The starting design is an 85-residue minibinder, modelled with its first two helices lying across the β-strands of its target, an Rv3235 family protein from Micromonosporaceae.

Target sequence: GASARPRRPAPQAGEPPAPPPHPAAQRFVGMCVEILNGYRPAAHLRQVTHPKHCAAVTDQLTRRTVRVRMSPSHAARQGSLVRVRRMLVSEPLPGVAELVAVLEQGTTAWAMAVRLERQTRPAPGTSTWLCTLVQVV

Starting binder sequence: MIERIKSLIEALKAAFQQATKTEDAVALAFLVSKAFSALEMAKNPESDPEEVRKAYEKVKRDFRDFVEEKKKQGIKIKFNEDVLN

The predicted pose of the binder on its target:
């Protein structure tokens, strides 16, 4: 895990501080987990996903949802739900966040890698950080 | 280059599946994420090939270091070791 304490740069004069990616990352992954567990419609990803990439991101999660429902752990009505075991977020470039989440369902674990990009002028009703890529490992 | 990155990704996924500690699984998932970024750059014809190579080599080196550290702990990870050559 990352142990270094990042130093936040001072905001430039006359410009509001750029929002950090961590709350957006937690929100995006939380929404994905709710979708995987069947608590949230996949259409809600539009709020947190760049329009150019929304179809691909939704397809990735929809395909994984099938595997979650077909899991032996899920077949019991009180079977294991998908949980976030651990998440790491980094900002390797300004306005580009990379995160990974380790997800668990019963004894099965997998990873989800996500890229978020900060929008300079976010559209109304959308997040400042939007997902541009999801890869389920 | 694309095929090399794909092979590295498969080895990283195999290691991830074998990880017993959550922190190890997270570290390997992070390397998978970096490998996917390198693969995406490799597929984009506008990307600088030298930057793709550097990204690939960094992930490969970090995976090699991870494997060596696990070996010191008595943990052997089974994967296609040719990816580290």
């Amino acid at each position: 895990g990352a142990s270094a304490r990042p130093r936040r740069p001072a905001p430039q004069a006359g410009e509001p501080p750029a929002p950090p990616p961590h709350p957006a990352a937690q929100r995006f992954v939380g929404m994905c987990v709710e979708i995987l567990n069947g608590y949230r419609p996949a259409a809600h990803l539009r709020q947190v996903t760049h329009p150019k990439h929304c179809a691909a991101v939704t397809d990735q999660l929809t395909r994984r949802t099938v595997r979650v429902r077909m899991s032996p752990s899920h077949a019991a009505r009180q079977g294991s739900l998908v949980r976030v075991r651990r998440m790491l977020v980094s900002e390797p470039l300004p306005g580009v966040a990379e995160l990974v989440a380790v997800l668990e369902q019963g004894t099965t674990a997998w990873a989800m890698a996500v890229r978020l990009e900060r929008q300079t002028r976010p559209a109304p009703g959308t997040s400042t950080w939007l997902c541009t890529l999801v890869q389920v490992v | 280059m694309i095929e090399r990155i794909k092979s590295l990704i498969e080895a990283l996924k195999a290691a991830f599946q074998q990880a017993t500690k959550t922190e190890d699984a997270v570290a390997l998932a992070f390397l998978v994420s970096k490998a996917f970024s390198a693969l995406e750059m490799a597929k984009n014809p506008e990307s600088d090939p030298e930057e793709v190579r550097k990204a690939y080599e960094k992930v490969k080196r970090d995976f090699r270091d991870f494997v060596e550290e696990k070996k010191k702990q008595g943990i052997k990870i089974k994967f296609n070791e040719d990816v580290l050559n």

From binder helix 1, K13 touches target V137 and F16 rests against A109, W110 and A111. Along helix 2, A25, V26, A29, F30, V32 and F36 cover a largely hydrophobic target surface that includes L88, V100, V102 and V137. Binder T22 hydrogen bonds to target R85, while K34 and S37 make a salt bridge and a hydrogen bond, respectively, with target E98.

All structures and binding outcomes here are computational estimates, and none has been measured. Each variant is compared with the parent sequence, meaning the best design so far.

## Variant 1: positions 29, 33 and 36

The predicted effect of A to L at position 29, S to T at 33 and F to V at 36 is weaker binding. In the parent, A29 sits against target V100, S33 grazes the surface nearby, and F36 covers target Q135 and V137. The variant cannot be placed reliably on the target. Crowding at the small positions and loss of the ring are both plausible causes.

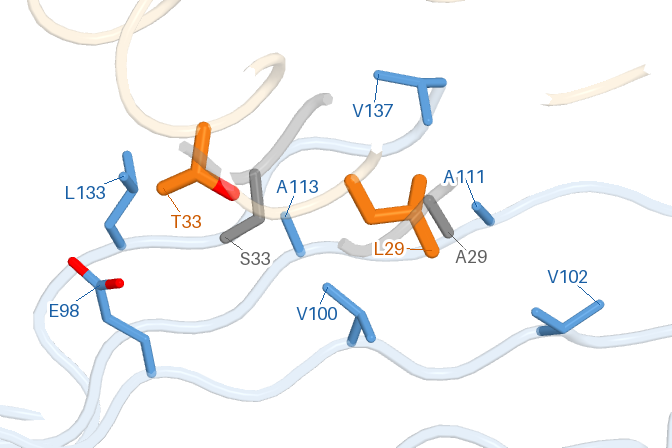
A to L at 29 and S to T at 33 near target E98, V100 and A113, with old side chains gray, new ones orange and target residues blue. The close-ups each come from a single predicted structure, whose polar contacts are dashed; only those that persist from model to model count as bonds in the text.

## Variant 2: positions 22, 25 and 26

For T to D at position 22, A to Y at 25 and V to Q at 26, the prediction is a setback. The original residues meet target R85, R86, L88 and V102, but the new contacts are uncertain. A bulky tyrosine may fit poorly, or the more polar residues may be costly to bury.

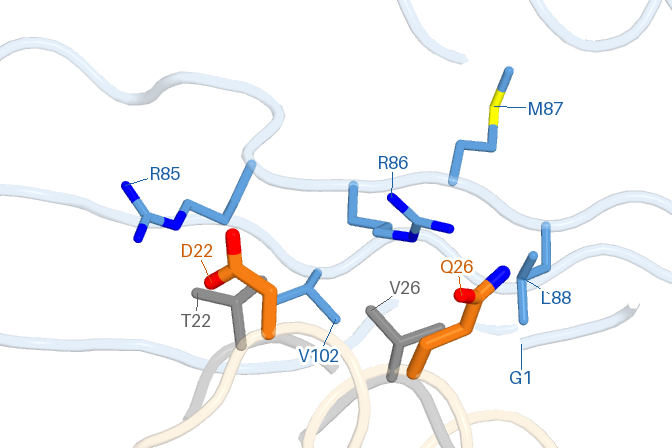
V to Q at 26 and T to D at 22, overlaid on the parent's pose near target R85, R86 and L88.

## Variant 3: positions 16, 34 and 40

Changing F to A at position 16, K to E at 34 and E to Q at 40 decreases the predicted affinity. The ring against target A109, W110 and A111 disappears, and a negative charge replaces the salt-bridge partner of target E98. E40 only brushes target R115 and L133. With no dependable model of the complex, these effects cannot be separated.

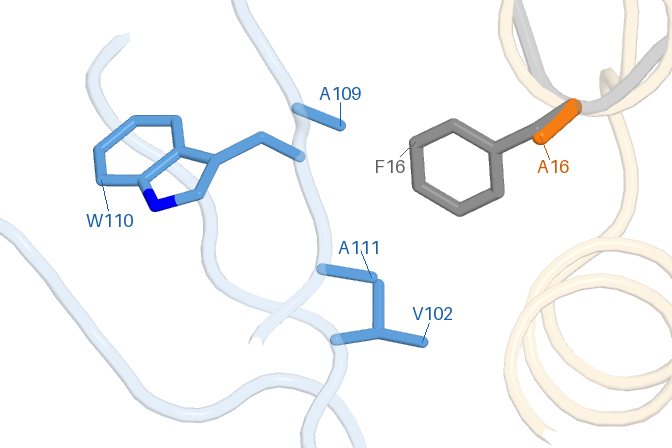
F to A at 16, overlaid on the parent's pose near target A109, W110 and A111.

## Variant 4: position 13

Comparing K to M at position 13 with the parent sequence, the predicted advantage goes to the parent. K13 touches target V137, which methionine could in principle also do, yet the variant finds no convincing placement. That contact alone does not explain the preference.

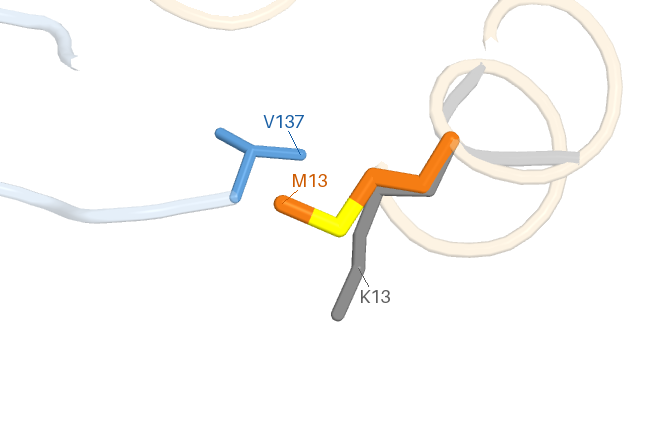
K to M at 13, overlaid on the parent's pose beside target V137.

## Variant 5: position 30

If the binder acquires F to W at position 30, the complex is expected to be more stable. Phenylalanine reaches target S90 and V100, and tryptophan extends this to L88, E98 and L99. Its broader ring probably buries more of the sheet, outweighing a lost contact between binder T22 and target R86. This variant becomes the parent sequence.

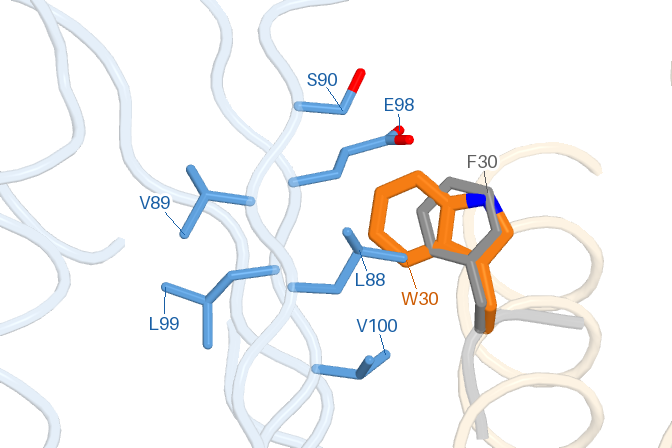
F to W at 30 among target L88, S90, E98, L99 and V100.

## Variant 6: position 41

Carrying M to R at position 41, the modelled complex appears about as stable as the parent's. Neither side chain makes consistent contact with the target, so the added charge seems to have no partner there. The parent is retained.

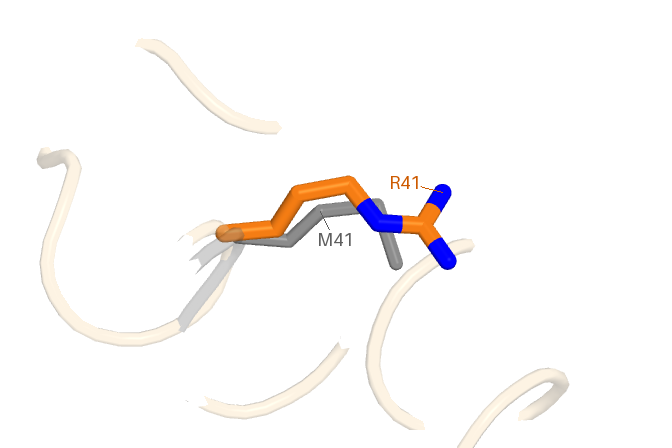
M to R at 41, with the parent overlaid on the variant's pose and no target residue close enough to show.

## Variant 7: positions 26, 33 and 34

With V to I at position 26, S to A at 33 and K to I at 34, binding is predicted to be much weaker. Isoleucine adds bulk where V26 meets target R86 and L88, alanine removes a hydroxyl near the sheet, and I34 cannot form a salt bridge with target E98. The lost charge pair is a reasonable suspect, but the binder's position is too uncertain to tell.

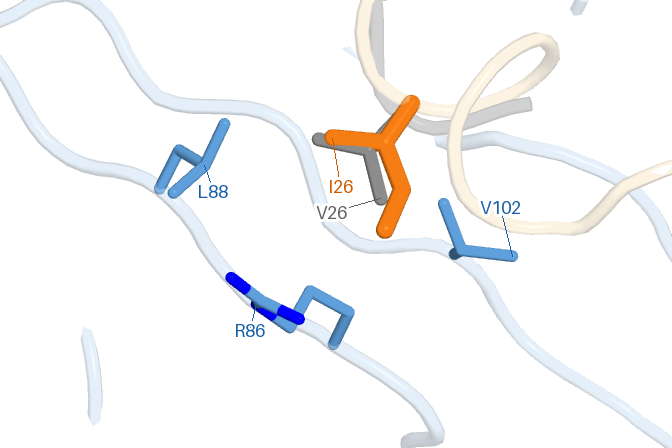
V to I at 26 near target R86, L88 and V102.

## Variant 8: positions 13, 16 and 30

Together, K to R at position 13, F to Y at 16 and W to Y at 30 amount to a large predicted setback, with no trustworthy binding geometry. Each mutation looks conservative. However, Y16 brings a hydroxyl to the patch at target W110, A111 and V137, and Y30 offers less ring surface than tryptophan. Either could contribute, as could R13.

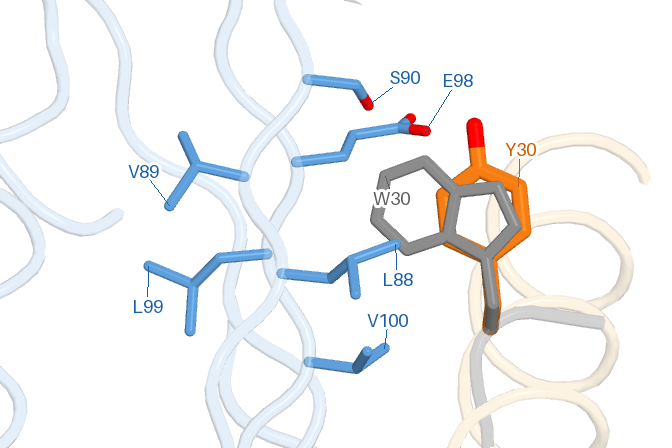
W to Y at 30 near target L88, S90, E98 and V100.

## Variant 9: positions 25, 41 and 71

Changing A to Q at position 25, M to R at 41 and K to A at 71 increases the predicted affinity. A25 only skims target V102, whereas glutamine lies against it and hydrogen bonds to target R85. Positions 41 and 71 stay out of steady contact, and R41 alone was neutral. Q25 is therefore the likeliest contributor, though it is not isolated. All three mutations enter the parent sequence.

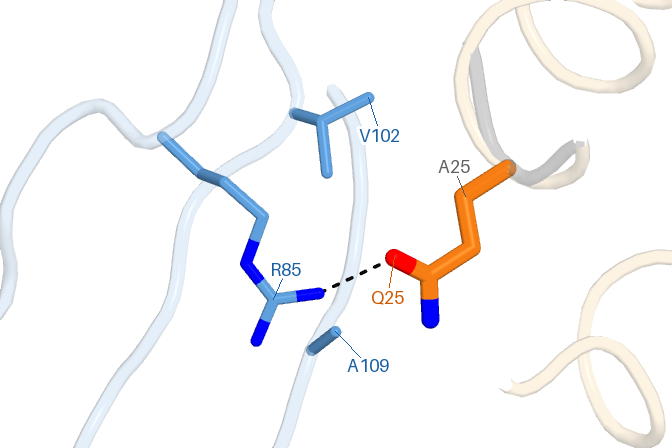
A to Q at 25 near target R85, V102 and A109.

## Variant 10: positions 22, 23 and 26

Against T to Y at position 22, E to Y at 23 and V to Q at 26, the parent holds a large predicted advantage. Y22 keeps contact with target R85 and R86, Q26 adds a hydrogen bond to R86, and binder E40 gains contact with target L133. However, the parent's E23 forms a salt bridge with R86, and Y23 loses touch with the target. The gains may not repay that loss.

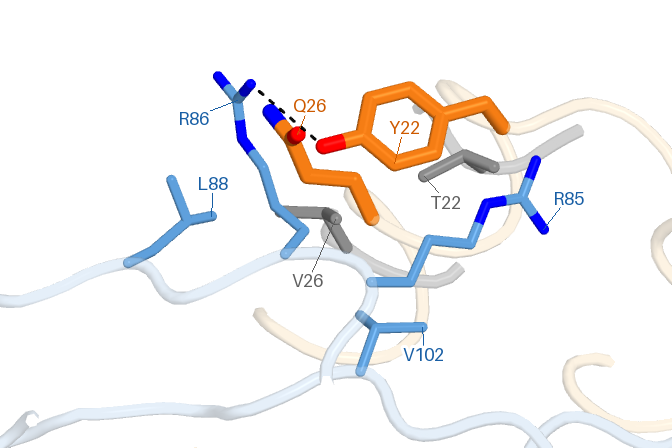
V to Q at 26 and T to Y at 22 near target R85, R86 and L88.

## Variant 11: position 23

Given E to W at position 23, the complex is expected to be far less stable. Tryptophan still lies against target R86 but cannot make the salt bridge. This single mutation suggests that pairing with the arginine's charge matters more than covering it.

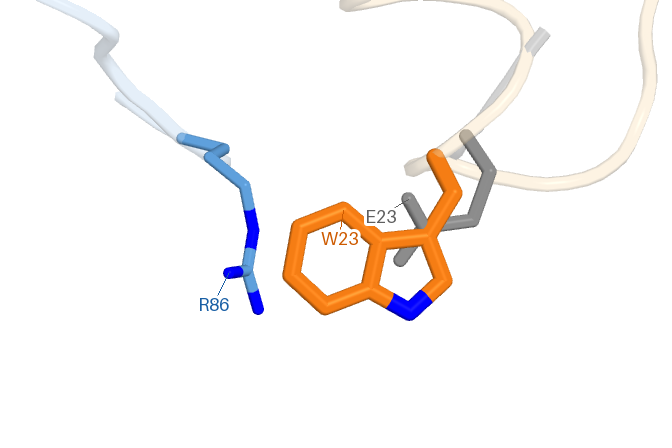
E to W at 23 beside target R86.

## Variant 12: positions 16, 23 and 29

Carrying F to K at position 16, E to D at 23 and A to P at 29, the modelled complex appears less stable. K16 keeps target V137 but loses W110 and A111. D23 retains the charge yet seems too short to reach target R86. Proline, which tends to distort helices, meets target A111 instead of V100. Elsewhere, binder S33 gains a hydrogen bond to the backbone of target L99 and T22 loses target R85, hinting that the helix shifts.

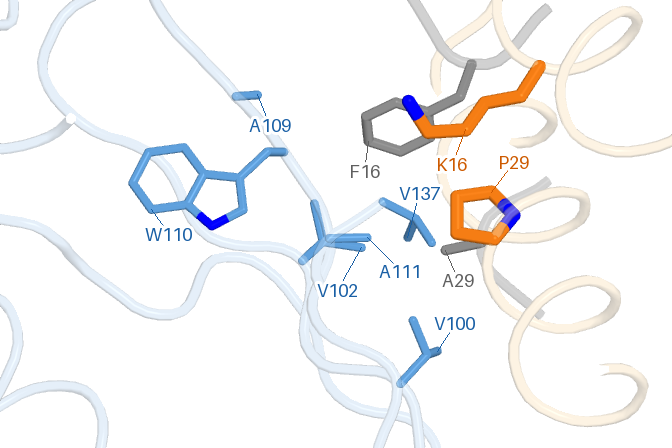
F to K at 16 and A to P at 29 near target V100, W110, A111 and V137.

## Variant 13: position 36

F to Y at position 36 is expected to leave binding about the same. Both rings rest against target Q135, and the hydroxyl adds no evident interaction. The parent keeps F36.

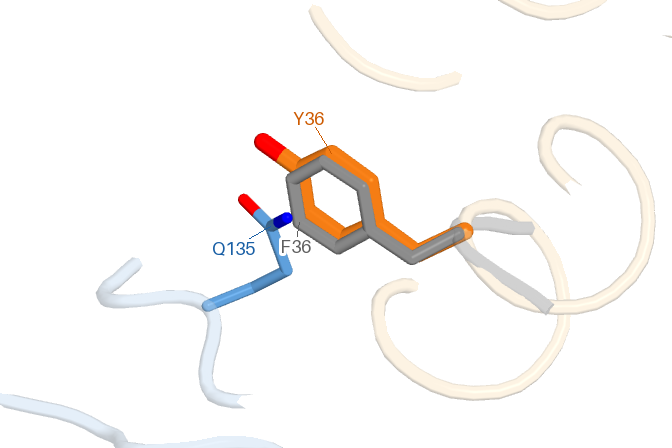
F to Y at 36 beside target Q135.

## Variant 14: position 32

For V to A at position 32, the prediction is a large improvement. Alanine still touches target V137, and binder F16 now also reaches target V102. Trimming the valine may let the helices settle closer to the sheet, and alanine also suits a helix better. This variant becomes the parent sequence.

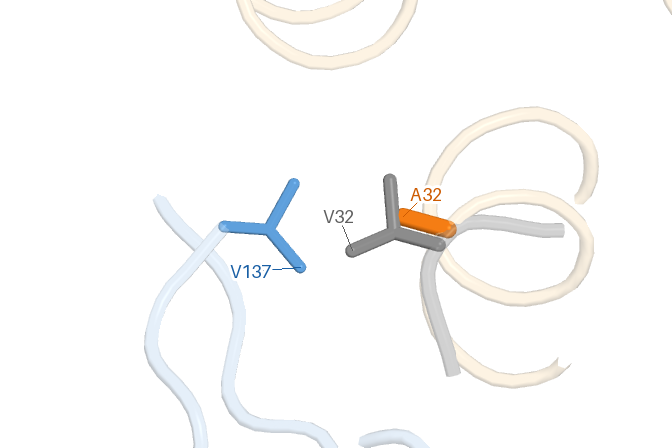
V to A at 32 beside target V137.

## Variant 15: position 16

Changing F to I at position 16 sharply decreases the predicted affinity. Phenylalanine spans target V102, A109, W110, A111 and V137, while isoleucine keeps only V137. A hydrogen bond from binder T22 to target R85 and a contact from binder F36 to V137 appear but do not compensate. Hydrophobicity without the ring's reach seems insufficient.

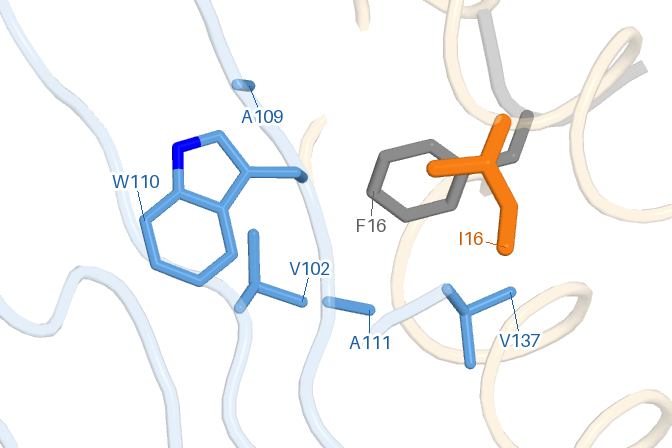
F to I at 16 near target V102, A109, W110, A111 and V137.

## Variant 16: position 16

Between F to H at position 16 and the parent sequence, the prediction strongly favors the parent. Histidine holds target W110 and V137 but loses V102, A109 and A111. Its smaller, more polar ring probably matches this hydrophobic patch poorly.

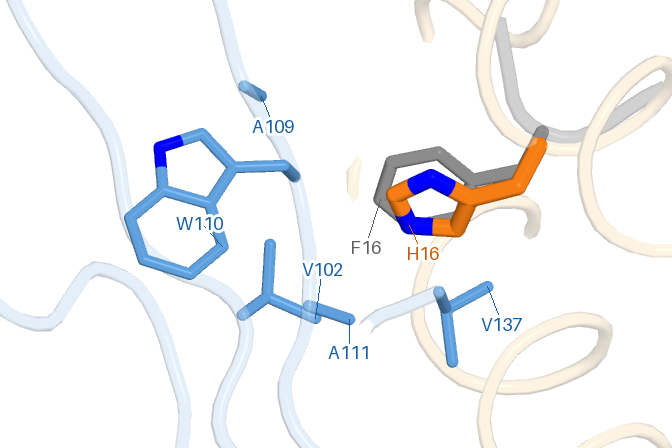
F to H at 16 near target V102, A109, W110, A111 and V137.

## What the target asks of a binder

The best design is variant 14, which carries Q25, W30, A32, R41 and A71. It is predicted to bind far better than the starting design, with a confidently modelled interface.

Final binder sequence: MIERIKSLIEALKAAFQQATKTEDQVALAWLASKAFSALERAKNPESDPEEVRKAYEKVKRDFRDFVEEKAKQGIKIKFNEDVLN

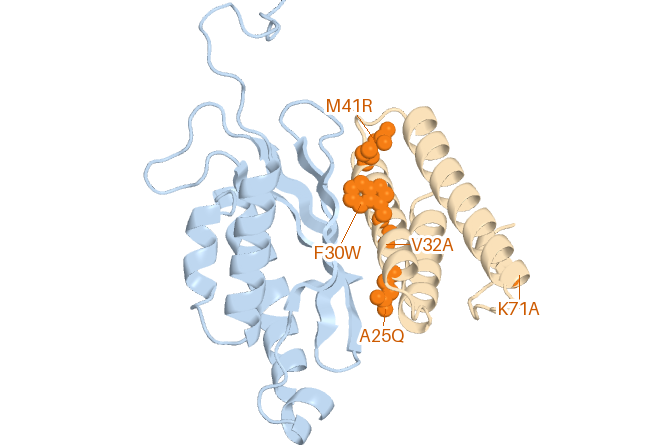
The final complex, with the target pale blue, the binder pale orange and side chains that differ from the start as orange spheres.

The predictions favor large aromatic side chains at two binder positions: F16 over the target patch around A111, and W30 across target L88, S90 and V100. They favor a small residue at position 32, facing target V137. V26 and A29 complete this hydrophobic center, although neither was changed alone.

Around that center, the models favor polar side chains long enough to reach their partners. Binder E23 pairs with target R86, with direct support from a single mutation. Q25 with target R85, K34 with target E98 and E40 with target R115 have less direct support. Lysine is preferred to methionine at position 13, while position 36 accepts F or Y and position 41 accepts M or R.

The changes that the predictions most clearly discourage are a smaller or more polar residue at position 16, added bulk at 32, and loss of the salt bridge at 23.